# Refining a nanobody against a DUF2218 protein

The nanobody in this study covers a mixed surface of helices, strands and loops on a DUF2218 domain-containing protein from Rhodobacterales. The patch combines prolines and other nonpolar residues with exposed backbone and several charged side chains.

Target sequence: MFVTTARFATPHAAKYIAQLCKHFAHKVPADWDEGQGQAALPSGPVSLRAEADALLVRITAEDAKAMIQSRFVVDSHLVTFAHREGFTGLQWQIEAAPAEVG

Starting nanobody: QVQLQESGGGLVQPGGSLRLSCAASGFTFSDYAMSWVRQAPGEGREWVSYIQWSASNTYYARSVKGRFTIARDNVKNTLYLLMDSLKSDDTAVYYCARHDLSLAGGELFVHWGQGTQVTVSS

Co-folded model of the target and the binder:
Amino acid sequence: MFVTTARFATPHAAKYIAQLCKHFAHKVPADWDEGQGQAALPSGPVSLRAEADALLVRITAEDAKAMIQSRFVVDSHLVTFAHREGFTGLQWQIEAAPAEVG
Amino acid sequence: QVQLQESGGGLVQPGGSLRLSCAASGFTFSDYAMSWVRQAPGEGREWVSYIQWSASNTYYARSVKGRFTIARDNVKNTLYLLMDSLKSDDTAVYYCARHDLSLAGGELFVHWGQGTQVTVSS
């Protein structure tokens, strides 16, 4: 199992959470509120959190293919929503090791 | 080609139970995340529950959490919804749904079943 995260510096995190989750909710279960969002992508869950100056993204995936698919879904939509900021994609980090269960 | 056929709906009293089934064919069932979605008369569709292909990740709408259980049998290519403690608010057409992800543009699609009616009335 893989966990990948990104931080996007922006004052508009809450707006982007709403845009992403509202769009996703047409196709998958998704929920959001004042500072958080989540969606059950076919490739795994994504969670979003707003800070005053950043959007935080967290993806959990069973394998690397699913991780890449989920990253692409988030990046491709966020490029559209954040085009005015010159956004060209998230800088994804992988946690140092996959979560271990025994 | 893709076929999703729901069954198990019916008329039930409040507090009763039903088990919905969705028979899947025309695709490799174990490769896809699946959902149950319901639509009450005069309302939009509501995501009820979701299950990922390995059953390792599930979702439940707040209104059904603790009462409904989603399950899948990847050998029999069947999706299930076990509904307990049914209420009149659960009256709806229930749809089986397959989630797709397009490689072009990262687009999400849904393939819908035919639906099965669940009616909860005293």

Numbering runs sequentially along each chain and follows no antibody scheme. At the start, the binder's CDR2 reaches from target P29 across P42 and P45 to E62. CDR3 meets target F24, K27, P42 and V73, while framework W47 hydrogen-bonds to the backbone of target A25 and V28.

All structures and outcomes here are computed by predicting and comparing complexes, and none is measured. Each variant is built on the incumbent, the best design so far, and judged against it.

## 1. L103I+G106Y+L108E

In CDR3, L103 grazes target F72, G106 lies near target F72, V73 and H77, and L108 rests against target F24, K27 and P42. The variant ranks far worse than the starting design.

No reliable pose emerges, so the new contacts are unknown. A charge in leucine's largely nonpolar site is one plausible cause.

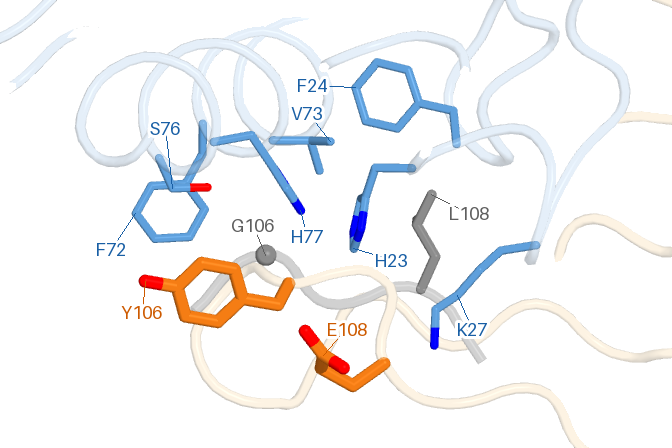
G106Y and L108E beside target F24, K27, F72 and V73, with old side chains gray, new ones orange and target residues blue. In every panel, a dashed line is a polar contact in that particular model; the description keeps to bonds found in a majority of the models.

## 2. S35Y+Y50E+L108I

S35 in CDR1 brushes target P29. Y50 in CDR2 covers target P29 and A40 and hydrogen-bonds to the backbone of target L41, while L108 contacts target F24, K27 and P42. The modelled interaction gets much weaker, and the starting design stays.

Again the binder cannot be placed with confidence. Losing the Y50 ring or crowding position 35 could be responsible.

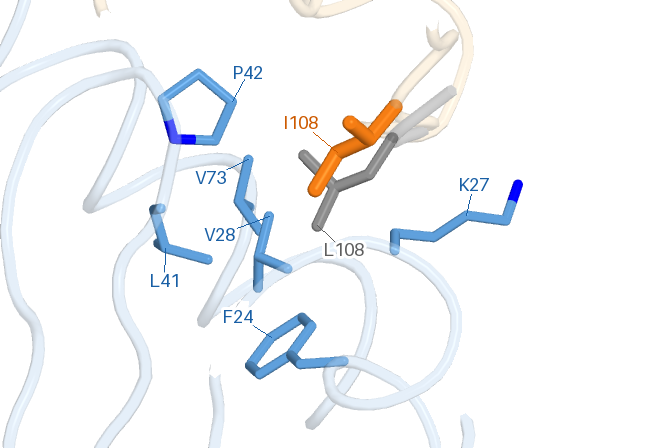
L108I among target F24, K27, V28 and P42.

## 3. N57Y

N57 in CDR2 leans on target P45. This variant is predicted to bind far more tightly and becomes the incumbent.

Y57 contacts the same proline. Elsewhere, binder L108 gains target V73 and binder W53 loses target P42. An aromatic ring offers proline a broader face than a small amide does, which probably explains the gain from this single substitution.

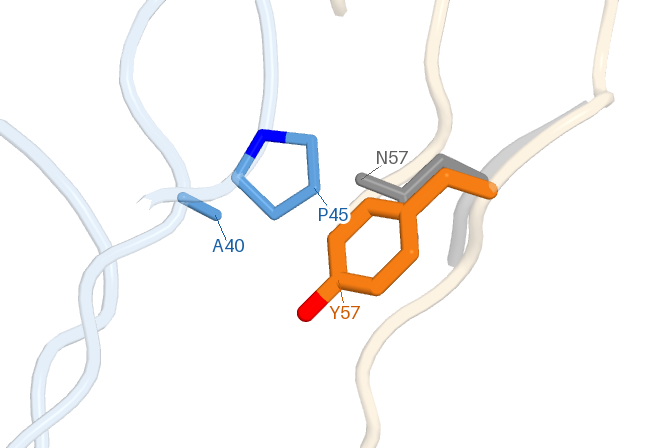
N57Y beside target A40 and P45.

## 4. Q52S+D100L+F109E

Q52 in CDR2 hydrogen-bonds to the backbone of target P42. In CDR3, D100 and F109 only skim target P42 and K27, respectively. The combination ranks far lower and is dropped.

S52 bonds to target E62 instead, L100 stays marginal and E109 has no lasting contact. Binder W53 loses target S43 and A66, suggesting that the changes loosen CDR2's fit.

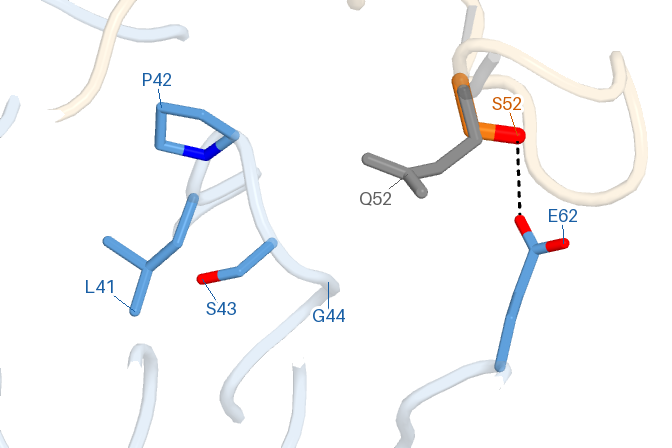
Q52S with target P42, S43, G44 and E62.

## 5. W53Y

W53 in CDR2 lies against target S43, E62 and A66 and hydrogen-bonds to that glutamate. With tyrosine here, the design underperforms in silico, so tryptophan stays.

Y53 touches only target E62, without the hydrogen bond. Its hydroxyl may be poorly placed to stand in for tryptophan's ring NH.

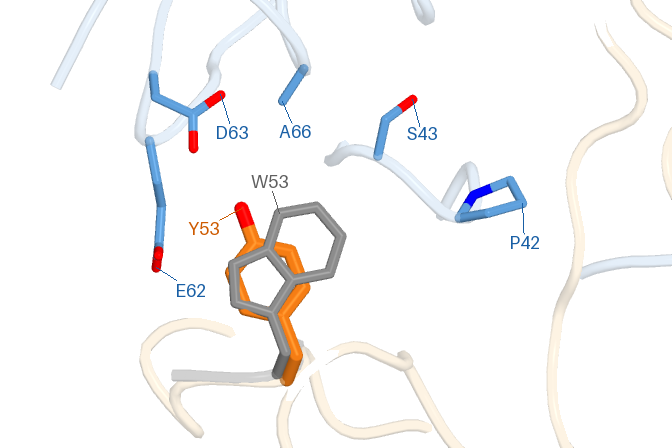
W53Y near target S43, E62 and A66.

## 6. S54R+L103P

S54 in CDR2 hydrogen-bonds to target E62, and L103 lightly touches target Q69 and F72. The pair ranks worse than the incumbent.

R54 rests against target E62 but forms no salt bridge, despite the opposite charges. P103 has no steady contact, and the backbone of binder G105 loses its hydrogen bond to target S76. Arginine may be too long for serine's role, and proline may reshape CDR3.

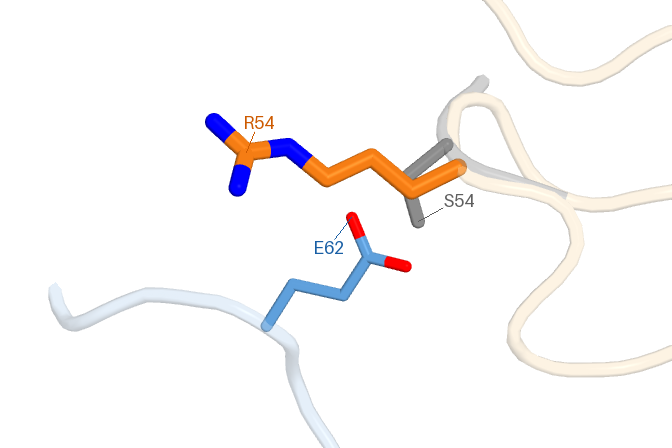
S54R next to target E62.

## 7. D100W+G106Y+L108Y

D100 grazes target P42, and G106 skims target F72, V73, S76 and H77. L108 nestles among target F24, K27, V28, P42 and V73. Predicted binding is far weaker, and the incumbent holds.

W100 remains marginal, Y106 meets target F72, and Y108 keeps only target K27 and P42. Binder G105 loses its bond to target S76, and binder V110 loses target K27. The added rings probably keep CDR3 from settling into place.

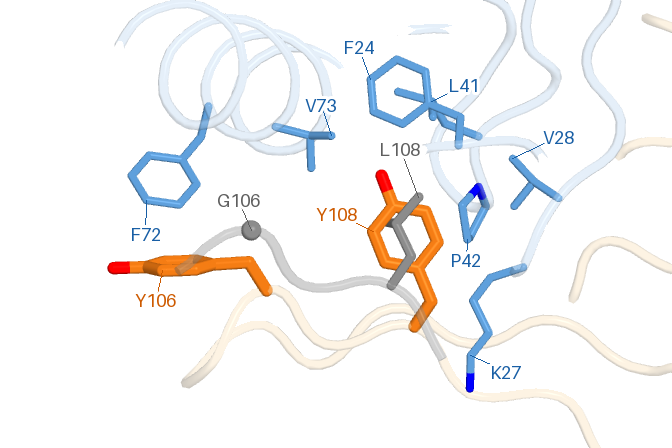
L108Y and G106Y with target F24, K27, P42 and F72.

## 8. W53L+Y59F+L108E

W53 contacts target S43, E62 and A66. Y59 in CDR2 covers target P29 and hydrogen-bonds to target D31, while L108 fills the site between target F24 and V73. This variant underperforms in silico by a wide margin.

L53 hardly reaches target E62, F59 keeps contact without the hydrogen bond, and E108 loses target F24 and V73. Binder R62 gains a salt bridge with target D31, but the lost packing and hydrogen bonds appear to outweigh it.

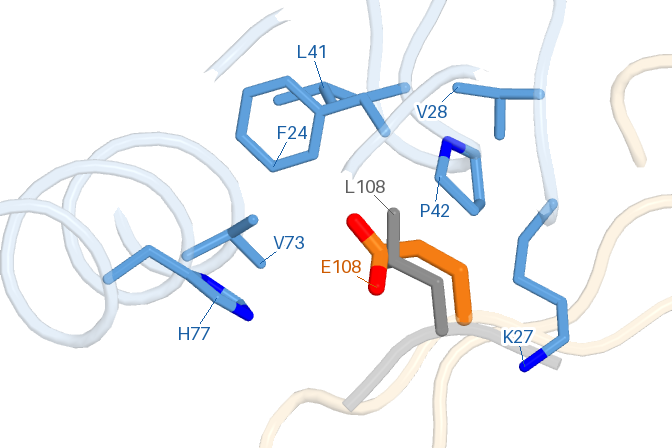
L108E among target F24, K27, P42 and V73.

## 9. S54Y+V110W

S54 hydrogen-bonds to target E62, and V110 in CDR3 sits against target K27. The design ranks much lower and is set aside.

CDR2 gains backbone hydrogen bonds to target E62, and W110 contacts target H26 and K27. However, binder W47 loses its bonds to the backbone of target A25 and V28. The extra bulk may displace this framework anchor, costing more than the new contacts return.

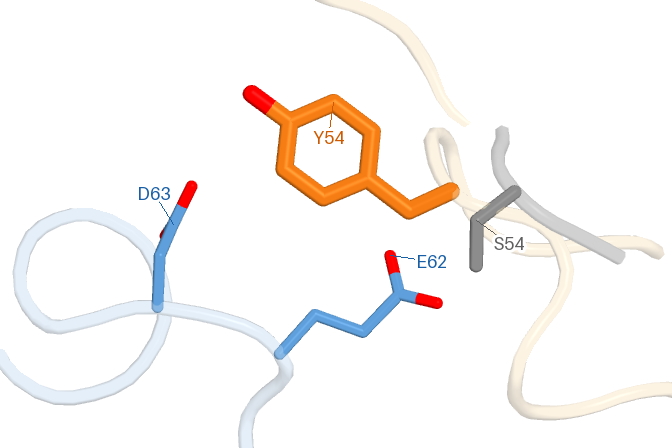
S54Y beside target E62 and D63.

## 10. F109E+V110D

Both binder residues lie by target K27, F109 loosely and V110 more closely. The ranking is essentially unchanged, and the incumbent is kept.

D110 forms a salt bridge with target K27, E109 stays peripheral, and binder R45 bonds to the backbone of target H26. The cost of stripping water from charged groups may cancel these gains.

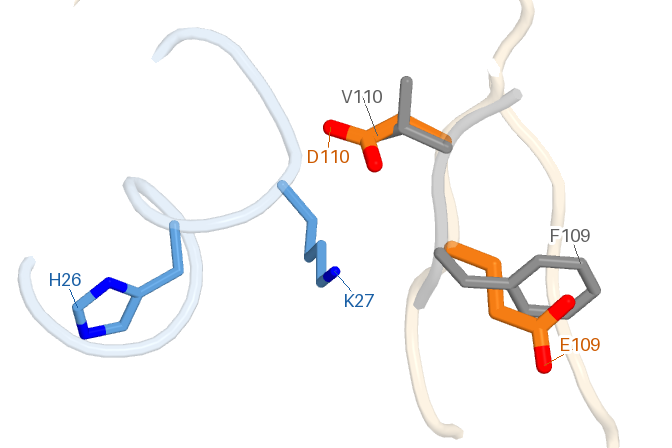
V110D and F109E near target H26 and K27.

## 11. L101I+F109L

L101 in CDR3 contacts target P42, Q69 and V73, while F109 just reaches target K27. The modelled interaction gets stronger, and both substitutions join Y57 in the incumbent.

I101 keeps target P42 and V73, and L109 has no persistent contact. The gains appear nearby: binder E107 hydrogen-bonds to target H23, and the backbone of binder L108 to target K27. Either substitution may help by adjusting how CDR3 sits.

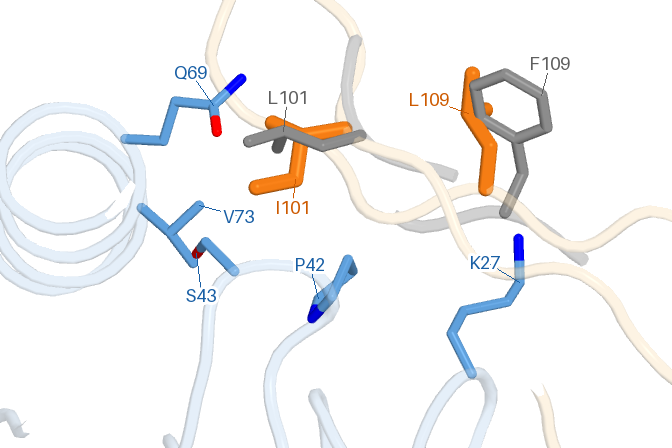
L101I and F109L with target K27, P42, Q69 and V73.

## 12. Q52L+W53H+G105T

Q52 now only brushes target S43, G44, P45 and E62. W53 rests on target S43, E62 and A66, and the G105 backbone bonds to target S76. The variant outperforms the incumbent in silico and replaces it.

L52 lies against target E62, H53 hydrogen-bonds to it, and T105 preserves the backbone bond. Histidine, like tryptophan and unlike tyrosine, offers a ring NH. A better fit around the glutamate is plausible, although no substitution is tested alone.

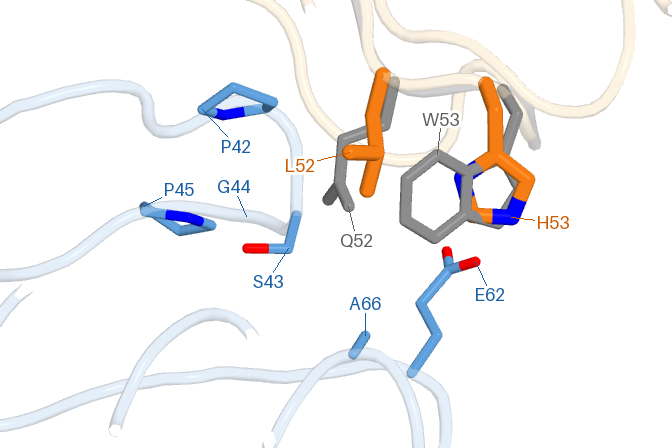
Q52L and W53H near target S43, P45, E62 and A66.

## 13. L52R+G106F+V110Y

L52 contacts target E62, G106 skims the target helix bearing F72 and H77, and V110 touches target K27. Together the substitutions rank far worse, and none is kept.

R52 makes a salt bridge with target E62, F106 meets target F72, and Y110 retains target K27. Yet binder E107 loses its hydrogen bonds to target H23 and H77, and binder A33 loses target P42. As in variants 1 and 7, a ring at position 106 may crowd the loop.

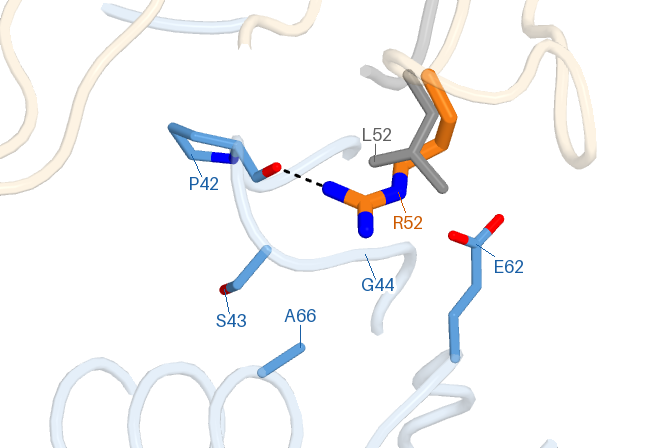
L52R with target P42, G44 and E62.

## 14. I101Y+T105L+L108E

I101 rests on target P42 and V73, the T105 backbone bonds to target S76, and L108 occupies its site beside target F24. The variant is predicted to bind more weakly than the incumbent.

Y101 trades target P42 for F72, L105 loses steady contact, and E108 gives up target F24, V28 and V73. Binder E107 also loses its bonds to the target histidines. Glutamate again seems ill suited to position 108, though the other substitutions may contribute.

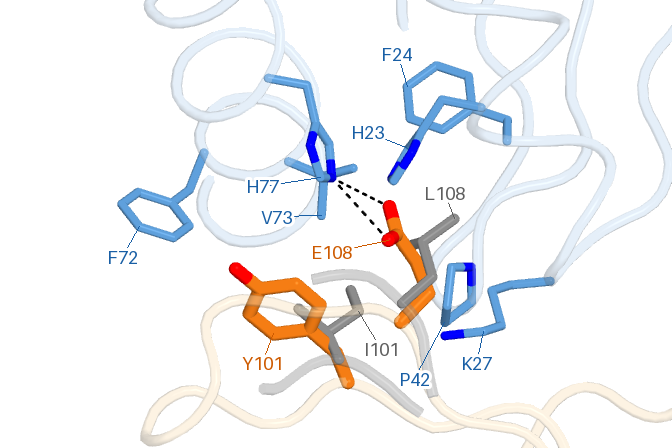
L108E and I101Y among target F24, K27, P42, F72 and V73.

## 15. Y50G+I101R+E107D

Y50 covers target P29, A40 and L41, I101 contacts target P42 and V73, and E107 bonds to target H23 and H77. The modelled interaction becomes far weaker, leaving the incumbent in place.

The binder shifts its pose. G50 and D107 make no lasting contact, and R101 only grazes target P42. Removing several supports at once probably unseats the interface.

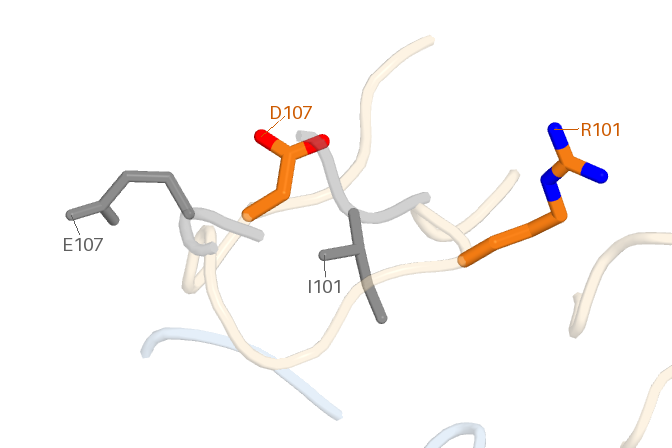
I101R and E107D, with the old binder laid onto the new pose and no target residue close enough to draw.

## 16. S35T+Y57L+E107I

S35 lightly touches target P29, Y57 lies on target P45, and E107 bonds to target H23 and H77. This design ranks much lower than the incumbent.

T35 makes fuller contact with target P29 and L57 still meets target P45, but I107 merely brushes target H77. Losing the histidine bonds, the aromatic ring at position 57, or both is the likely cause.

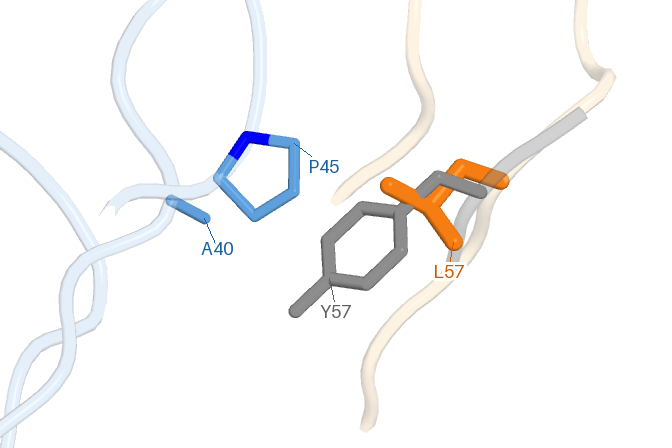
Y57L beside target A40 and P45.

## 17. S54T+L103F

S54 hydrogen-bonds to target E62, while L103 skirts target Q69 and F72. Predicted binding stays about level, so neither substitution is carried forward.

T54 keeps the hydrogen bond and adds packing, while binder H53 switches from bonding with target E62 to simply touching it. F103 remains peripheral. Retaining a small hydroxyl side chain probably makes the change at position 54 tolerable.

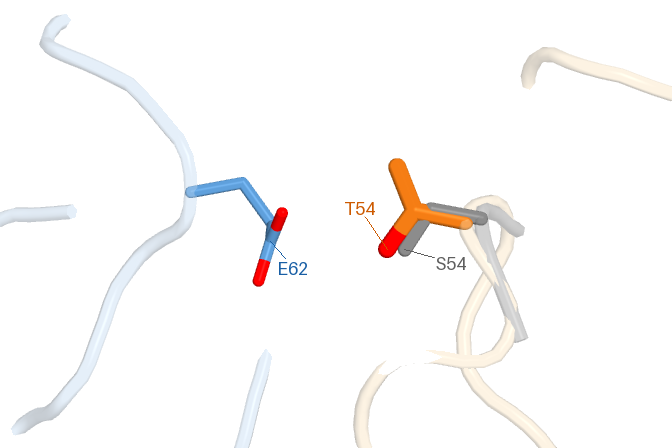
S54T next to target E62.

## 18. T105N+L109H

T105 bonds through its backbone to target S76, and L109 has no steady partner. The variant ranks about the same, and the incumbent remains.

N105 keeps that bond and H109 grazes target K27, while binder L108 loses its backbone bond to the same lysine. Neither replaced side chain appears to contribute much directly.

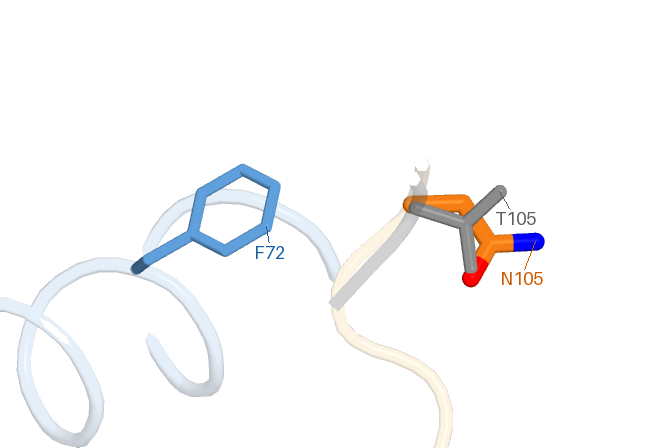
T105N near target F72.

## The final design and what the target favors

The best design overall is variant 12, which carries Q52L+W53H+N57Y+L101I+G105T+F109L. It ranks far better than the start, and its interface is predicted with confidence.

Final nanobody: QVQLQESGGGLVQPGGSLRLSCAASGFTFSDYAMSWVRQAPGEGREWVSYILHSASYTYYARSVKGRFTIARDNVKNTLYLLMDSLKSDDTAVYYCARHDISLATGELLVHWGQGTQVTVSS

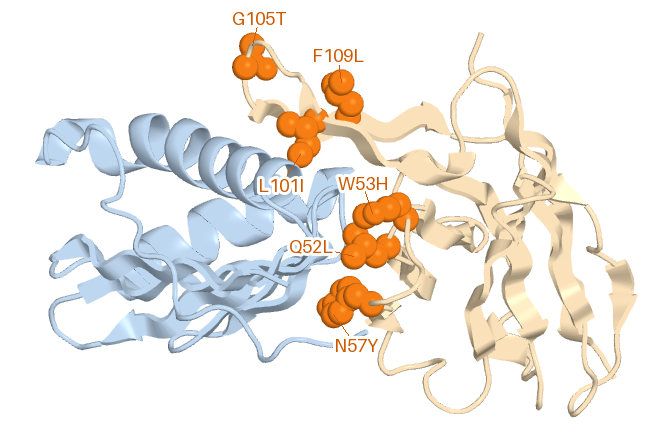
The whole final complex, with the target pale blue, the binder pale orange and side chains that differ from the start as orange spheres.

The predictions favor aromatic rings over the target's prolines. Binder Y57 on target P45 is the only gain traced to a single substitution. Binder W47, Y50 and Y59 cover target P29, with W47 and Y50 also bonding to exposed target backbone.

Around target E62, they favor well-placed hydrogen-bond donors: histidine at binder position 53 alongside L52, serine or threonine at 54, and the original S56. Variants that bring arginine to position 52 or 54 rank lower, even when a salt bridge forms.

In CDR3, the favored arrangement has aliphatic I101 on target P42 and V73, and L108 among target F24, K27, V28, P42 and V73. Binder H99 bonds to the backbone of target K27, E107 reaches target H23 and H77, and the backbone at position 105 bonds to target S76. Binder positions 103 and 109 are peripheral and accept some variation.

The predictions argue against replacing binder Y50, E107 or L108, and against large rings at binder positions 106 and 110. These cautions come from combined substitutions, so the share of each position remains uncertain.